# Design review: a nanobody against a bacterial DUF433 protein

Target, a bacterial DUF433 domain-containing protein (possibly one domain of it): MVIPEELKEVLAAQPEIISGAVRFKGTRVPVQALLDTLGHGLPVSDFLEGFPDVTAEQALAVVQWQQNVARQTFGLELVA

Starting nanobody (VHH, 112 residues): EVQLVESGGGLVQAGGSLRLSCVASGITLDDDYNAWYRQPPGNERDWVATIYDERTYYADSVKGRFTVSRDNAKNTLYLQMNSLEPEDTATYYCWDMFNRIWGQGTLVTVSS

The site combined helical target residues (Q32, A33, D36, T37, H40, D46, E49, G50) with loop residues (I18, R28, V29, P30, L42, P43, F51, P52). All structures and binding effects described here came from computation, and none was measured.

Residues are numbered sequentially along each chain, not by an antibody scheme. Every substitution was made in the nanobody, and each variant was compared with its parent, the best design up to that point.

## The CDR2 and CDR3 loops

Y57D+F98L ranked lower than the starting design. It traded a CDR2 aromatic ring for a short acid and a CDR3 ring for an aliphatic side chain. Neither design had a reliably modelled binding position, so contacts could not explain the result.

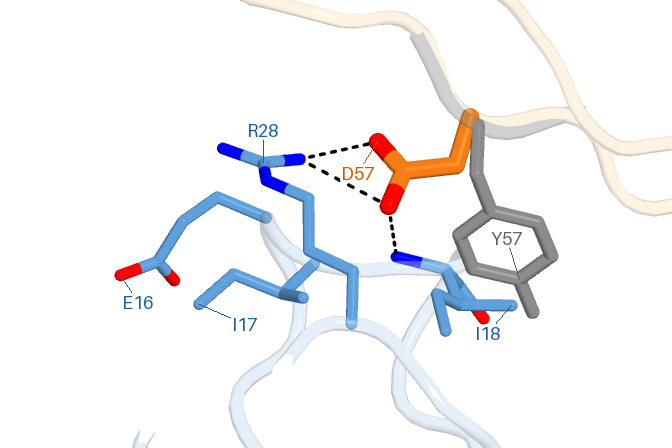
Y57D near target E16, I17, I18 and R28, with the old binder laid onto the new pose; close-ups show old side chains in gray, new ones in orange and target residues in blue. Dashes in these pictures mark polar contacts in a single prediction; only those that persist from model to model count as bonds in the text.

F98A+R100K underperformed in silico. Both substitutions were in CDR3: alanine removed a ring, while lysine kept the positive charge but lacked arginine's flat, hydrogen-bonding guanidinium group. The placement on the target remained uncertain.

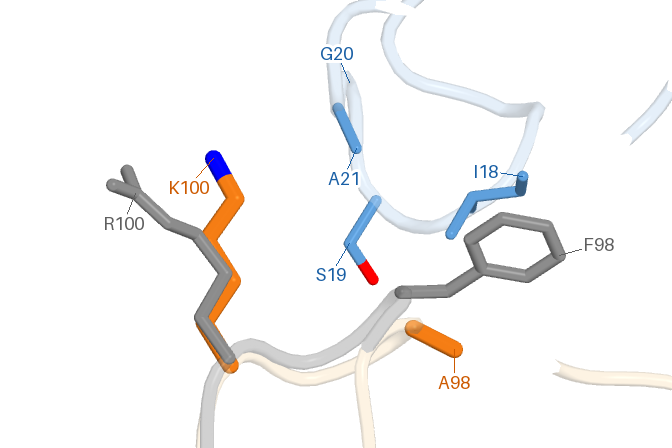
F98A and R100K near target I18, S19, G20 and A21, with the old binder laid onto the new pose.

Y57D+W95Y was predicted to be harmful. The CDR2 aspartate was now paired with a smaller aromatic at the base of CDR3. Both variants carrying Y57D had fallen behind, but neither tested it alone or gave dependable contacts.

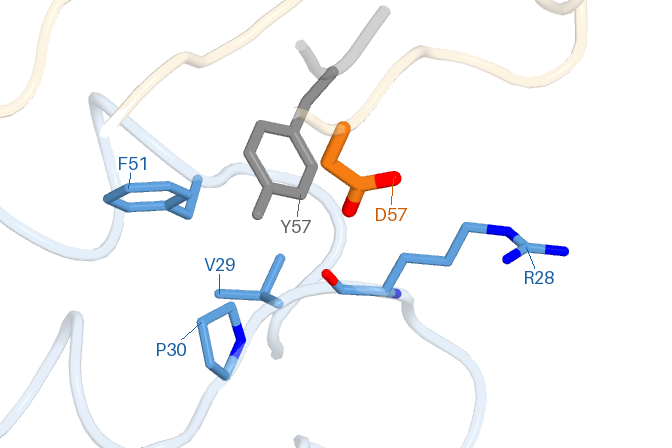
Y57D with target R28, V29, P30 and F51.

Y57F+F98L ranked below the parent. Phenylalanine kept the ring at binder position 57 and dropped only the hydroxyl, yet this conservative choice did not produce a settled complex alongside F98L.

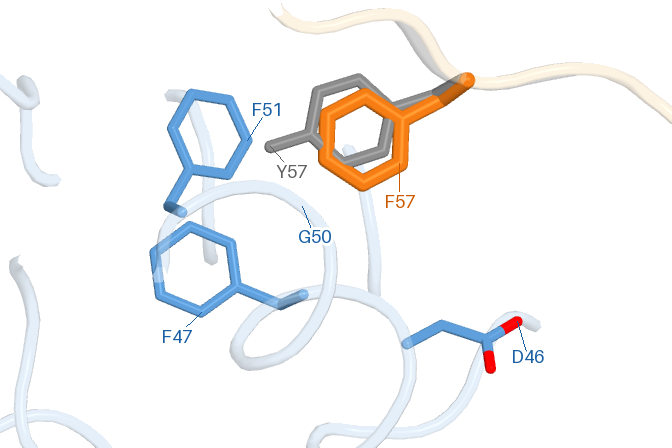
Y57F near target D46, F47, G50 and F51, with the old binder laid onto the new pose.

With Y58H+M97W, the nanobody underperformed in silico. A smaller, more polar ring entered CDR2, and a bulky indole replaced a flexible methionine in CDR3. The model was too uncertain to show which mattered.

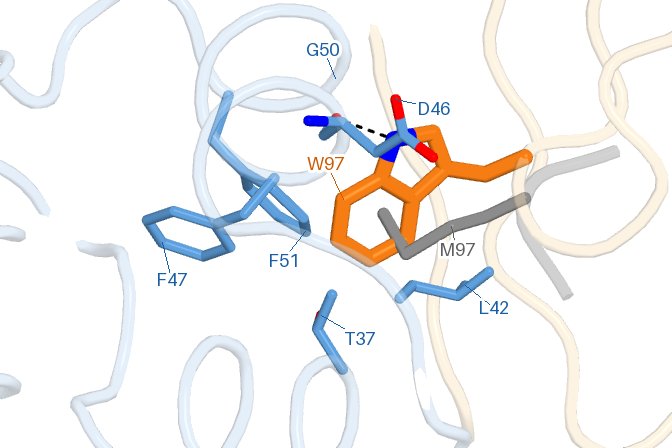
M97W with target T37, L42, D46, F47, G50 and F51.

The pair T50L+R100N was predicted to be harmful. It removed a hydroxyl from CDR2 and a positive charge from CDR3, again without yielding interpretable contacts. The starting design remained the parent.

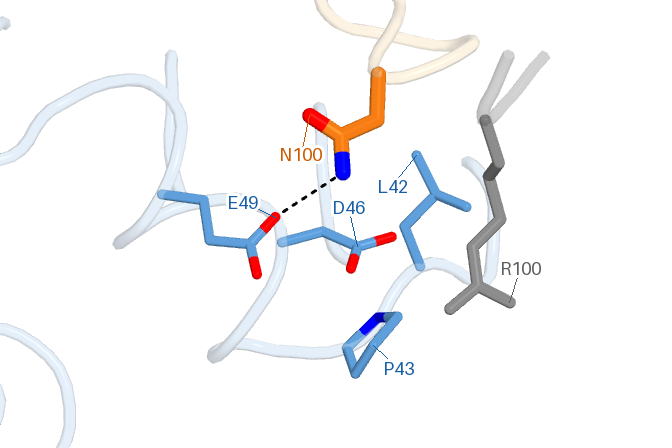
R100N with target L42, P43, D46 and E49.

## Binder positions 33 and 52 and the surrounding loops

Y33H+Y52A ranked far higher and became the parent. Where the starting design had no dependable pose, this variant had a well-defined one. Binder H33, in CDR1, lay against target A33 and F51, and binder A52, in CDR2, also met F51.

Both new side chains were smaller than the tyrosines they replaced, which suggested that the original rings had crowded the approach to target F51. Histidine still offered a flat face for packing, and alanine a compact nonpolar contact. Because they arrived together, neither could take the credit alone.

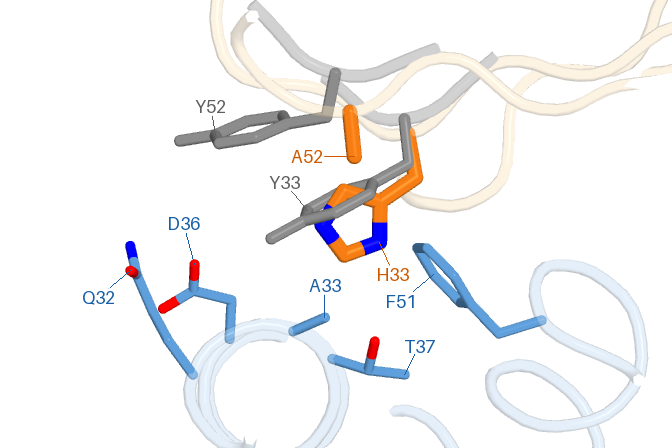
Y33H and Y52A with target Q32, A33, D36, T37 and F51.

A52D+F98A underperformed by a wide margin in silico, and the defined pose was lost. In the parent, binder A52 had touched target F51, while binder F98 had rested on target D36 and H40. Aspartate would bring a charge up to a nonpolar ring, and alanine would remove most of the CDR3 packing surface at position 98. Either could have accounted for the drop.

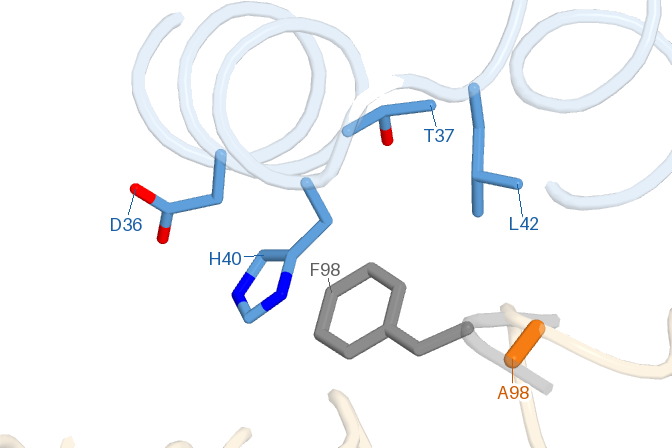
F98A with target D36, T37, H40 and L42.

D53E+R100Y was predicted to be very harmful and left no reliable pose. Binder D53, in CDR2, had only grazed target Q32, whereas binder R100 had lain along target L42 and formed a salt bridge with target D46. Tyrosine offered hydrophobic surface but no positive charge, making the lost ion pair a likelier cause than the slightly longer acid at position 53.

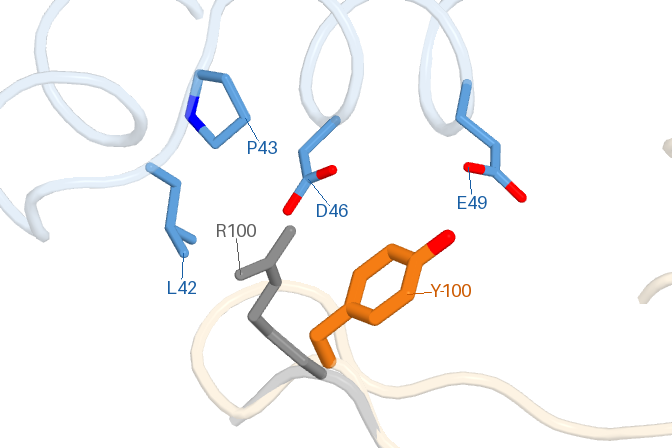
R100Y near target L42, P43, D46 and E49, with the variant laid onto the earlier design's pose.

## CDR1 and the base of CDR3

D30E+W95Q outperformed the parent in silico and was carried forward. Binder position 30, in CDR1, made no lasting target contact with either acid. At the base of CDR3, binder W95 had packed against target E49 and G50, and the glutamine replacing it made no lasting contact.

The rest of the interface rearranged. Binder framework residue W47 gained packing against target G50 and a hydrogen bond to its backbone, and binder F98 added target T37 to its contacts. Meanwhile, binder T50 stopped packing against target G50, and binder M97 lost target T37 and F47. Removing the bulky indole may have let the framework settle against G50, although a contribution from D30E could not be excluded.

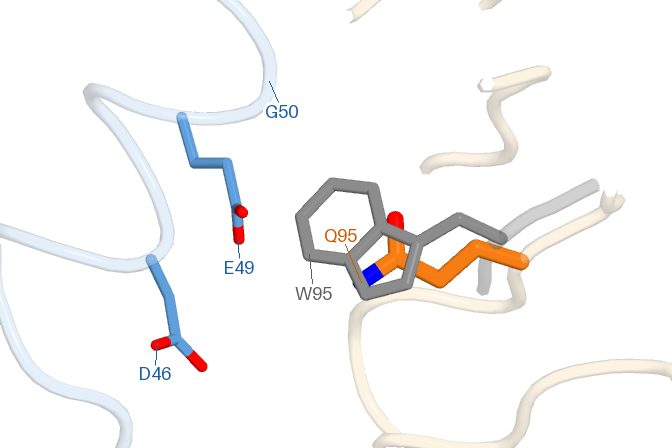
W95Q with target D46, E49 and G50.

## The aromatic and charged positions across the paratope

H33W+Y57I ranked far lower than the new parent, with no trustworthy pose. Binder H33 had fitted against target A33 and F51, where tryptophan may have been too large, as the original tyrosine may have been. Binder Y57 had covered target R28, V29 and F51 and hydrogen-bonded to the R28 backbone. Isoleucine had neither its broad ring nor its hydroxyl, so both substitutions were plausible causes.

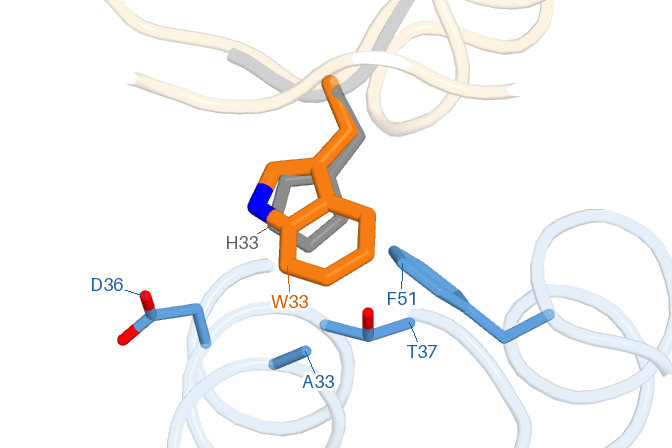
H33W near target A33, D36, T37 and F51, with the variant laid onto the earlier design's pose.

R55Y+F98S was predicted to be strongly harmful, and the placement became uncertain. Binder R55, in CDR2, had leaned on target P30, and binder F98 had spanned target D36, T37 and H40. Tyrosine could in principle pack on a proline, but serine was too small to cover that helical patch. This pointed toward F98S without clearing R55Y.

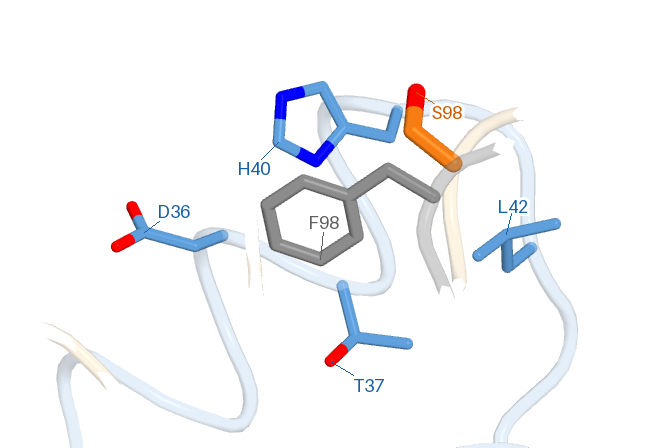
F98S with target D36, T37, H40 and L42.

For D53N+R100E, the rank was far lower and the pose no longer reliable. Asparagine neutralized a binder residue that only brushed target Q32. Glutamate reversed the charge that had paired with target D46, probably replacing attraction with repulsion.

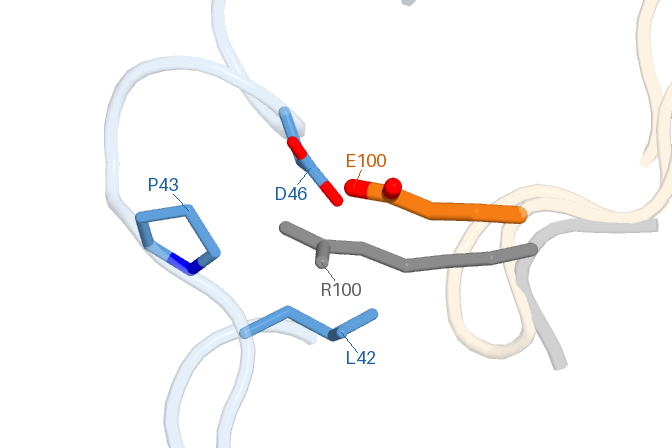
R100E near target L42, P43 and D46, with the variant laid onto the earlier design's pose.

D53H+R100I underperformed badly in silico and also lacked a defined pose. Histidine put a ring at the marginal contact with target Q32. Isoleucine might have suited target L42 but could not form a salt bridge with D46, hinting that hydrophobic contact alone was insufficient at binder position 100.

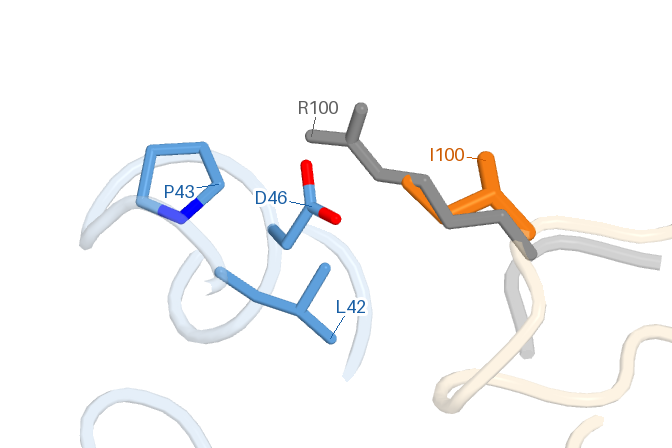
R100I near target L42, P43 and D46, with the variant laid onto the earlier design's pose.

The combination D53M+R100G was predicted to be very harmful, leaving the complex unresolved. Glycine removed the whole side chain that had reached target L42 and D46, and methionine replaced the acid near target Q32. Since binder D53 was only ever changed together with R100, its own tolerance remained unknown.

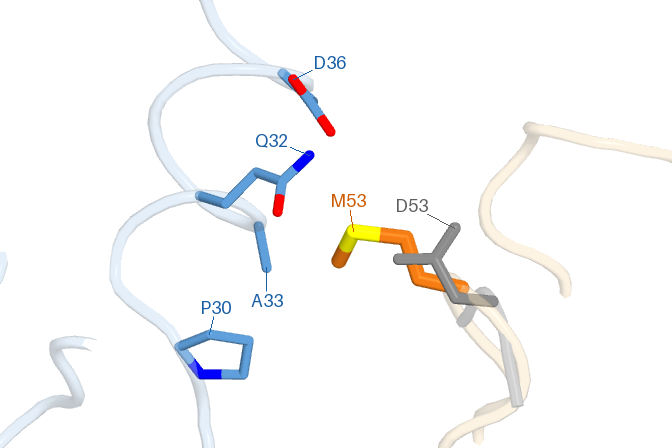
D53M with target P30, Q32, A33 and D36.

A52L+R100V ranked far below the parent and lost the defined pose. Valine could not preserve the salt bridge to target D46, and here the drop came with binder D53 intact. However, leucine also added bulk where binder A52 had sat against target F51, so crowding was a second possible cause.

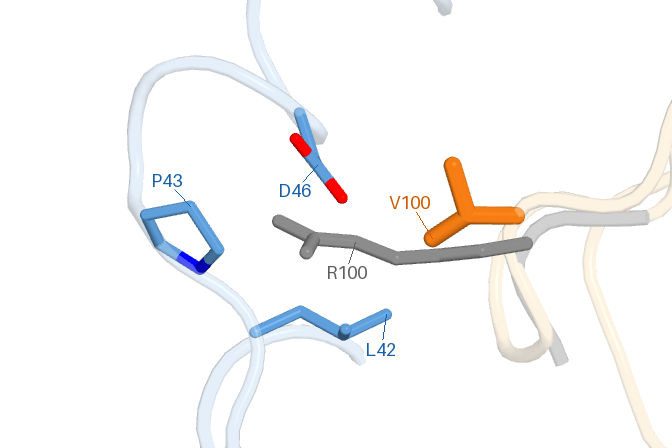
R100V near target L42, P43 and D46, with the variant laid onto the earlier design's pose.

R55G+Y57V underperformed heavily in silico, with no dependable placement. Glycine left no side chain to meet target P30. Valine was unlikely to match the reach of binder Y57 across target R28, V29 and F51, and had no hydroxyl for hydrogen bonding. Together they probably stripped away much of CDR2's hold on this target loop.

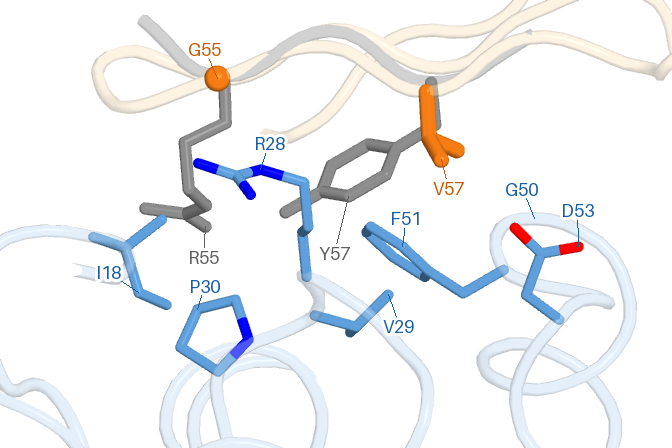
R55G and Y57V near target I18, R28, V29, P30, G50, F51 and D53, with the variant laid onto the earlier design's pose.

## The interface as a whole

The best design carried D30E+Y33H+Y52A+W95Q. It ranked far higher than the start and had a confidently predicted interface.

Final nanobody: EVQLVESGGGLVQAGGSLRLSCVASGITLEDDHNAWYRQPPGNERDWVATIADERTYYADSVKGRFTVSRDNAKNTLYLQMNSLEPEDTATYYCQDMFNRIWGQGTLVTVSS

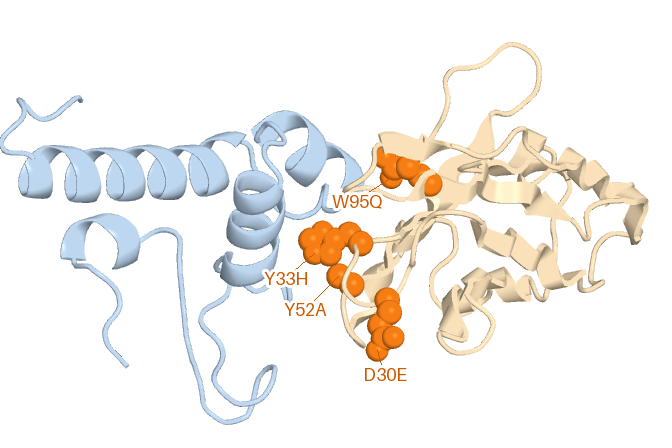
The whole final complex, with the target in pale blue, the binder in pale orange and side chains that differ from the start as orange spheres.

The predictions favored a binder that surrounded target F51, here through H33, T50, A52, Y57 and M97. Modest side chains appeared to suit binder positions 33 and 52, with histidine and alanine the best pair tried. Beside F51, the target's backbone supplied hydrogen-bond partners: E49 for binder Y37, and G50 for binder W47 and T50. Glutamine at binder position 95, introduced with E30, was favored over tryptophan even though it gave up direct contact.

Around that center, the models favored tyrosine at binder position 57 for the target's R28–V29 loop, arginine at 55 against target P30, and a broad ring at 98 over target D36, T37 and H40. At 100 they favored arginine, long enough to pack on target L42 and positively charged to pair with target D46.

The predictions argued against large aromatics at binder position 33, bulk or negative charge at 52, non-aromatic replacements at 57 and 98, and loss of the positive charge at 100. All of these preferences were inferred from paired substitutions, so each position's separate contribution remained uncertain.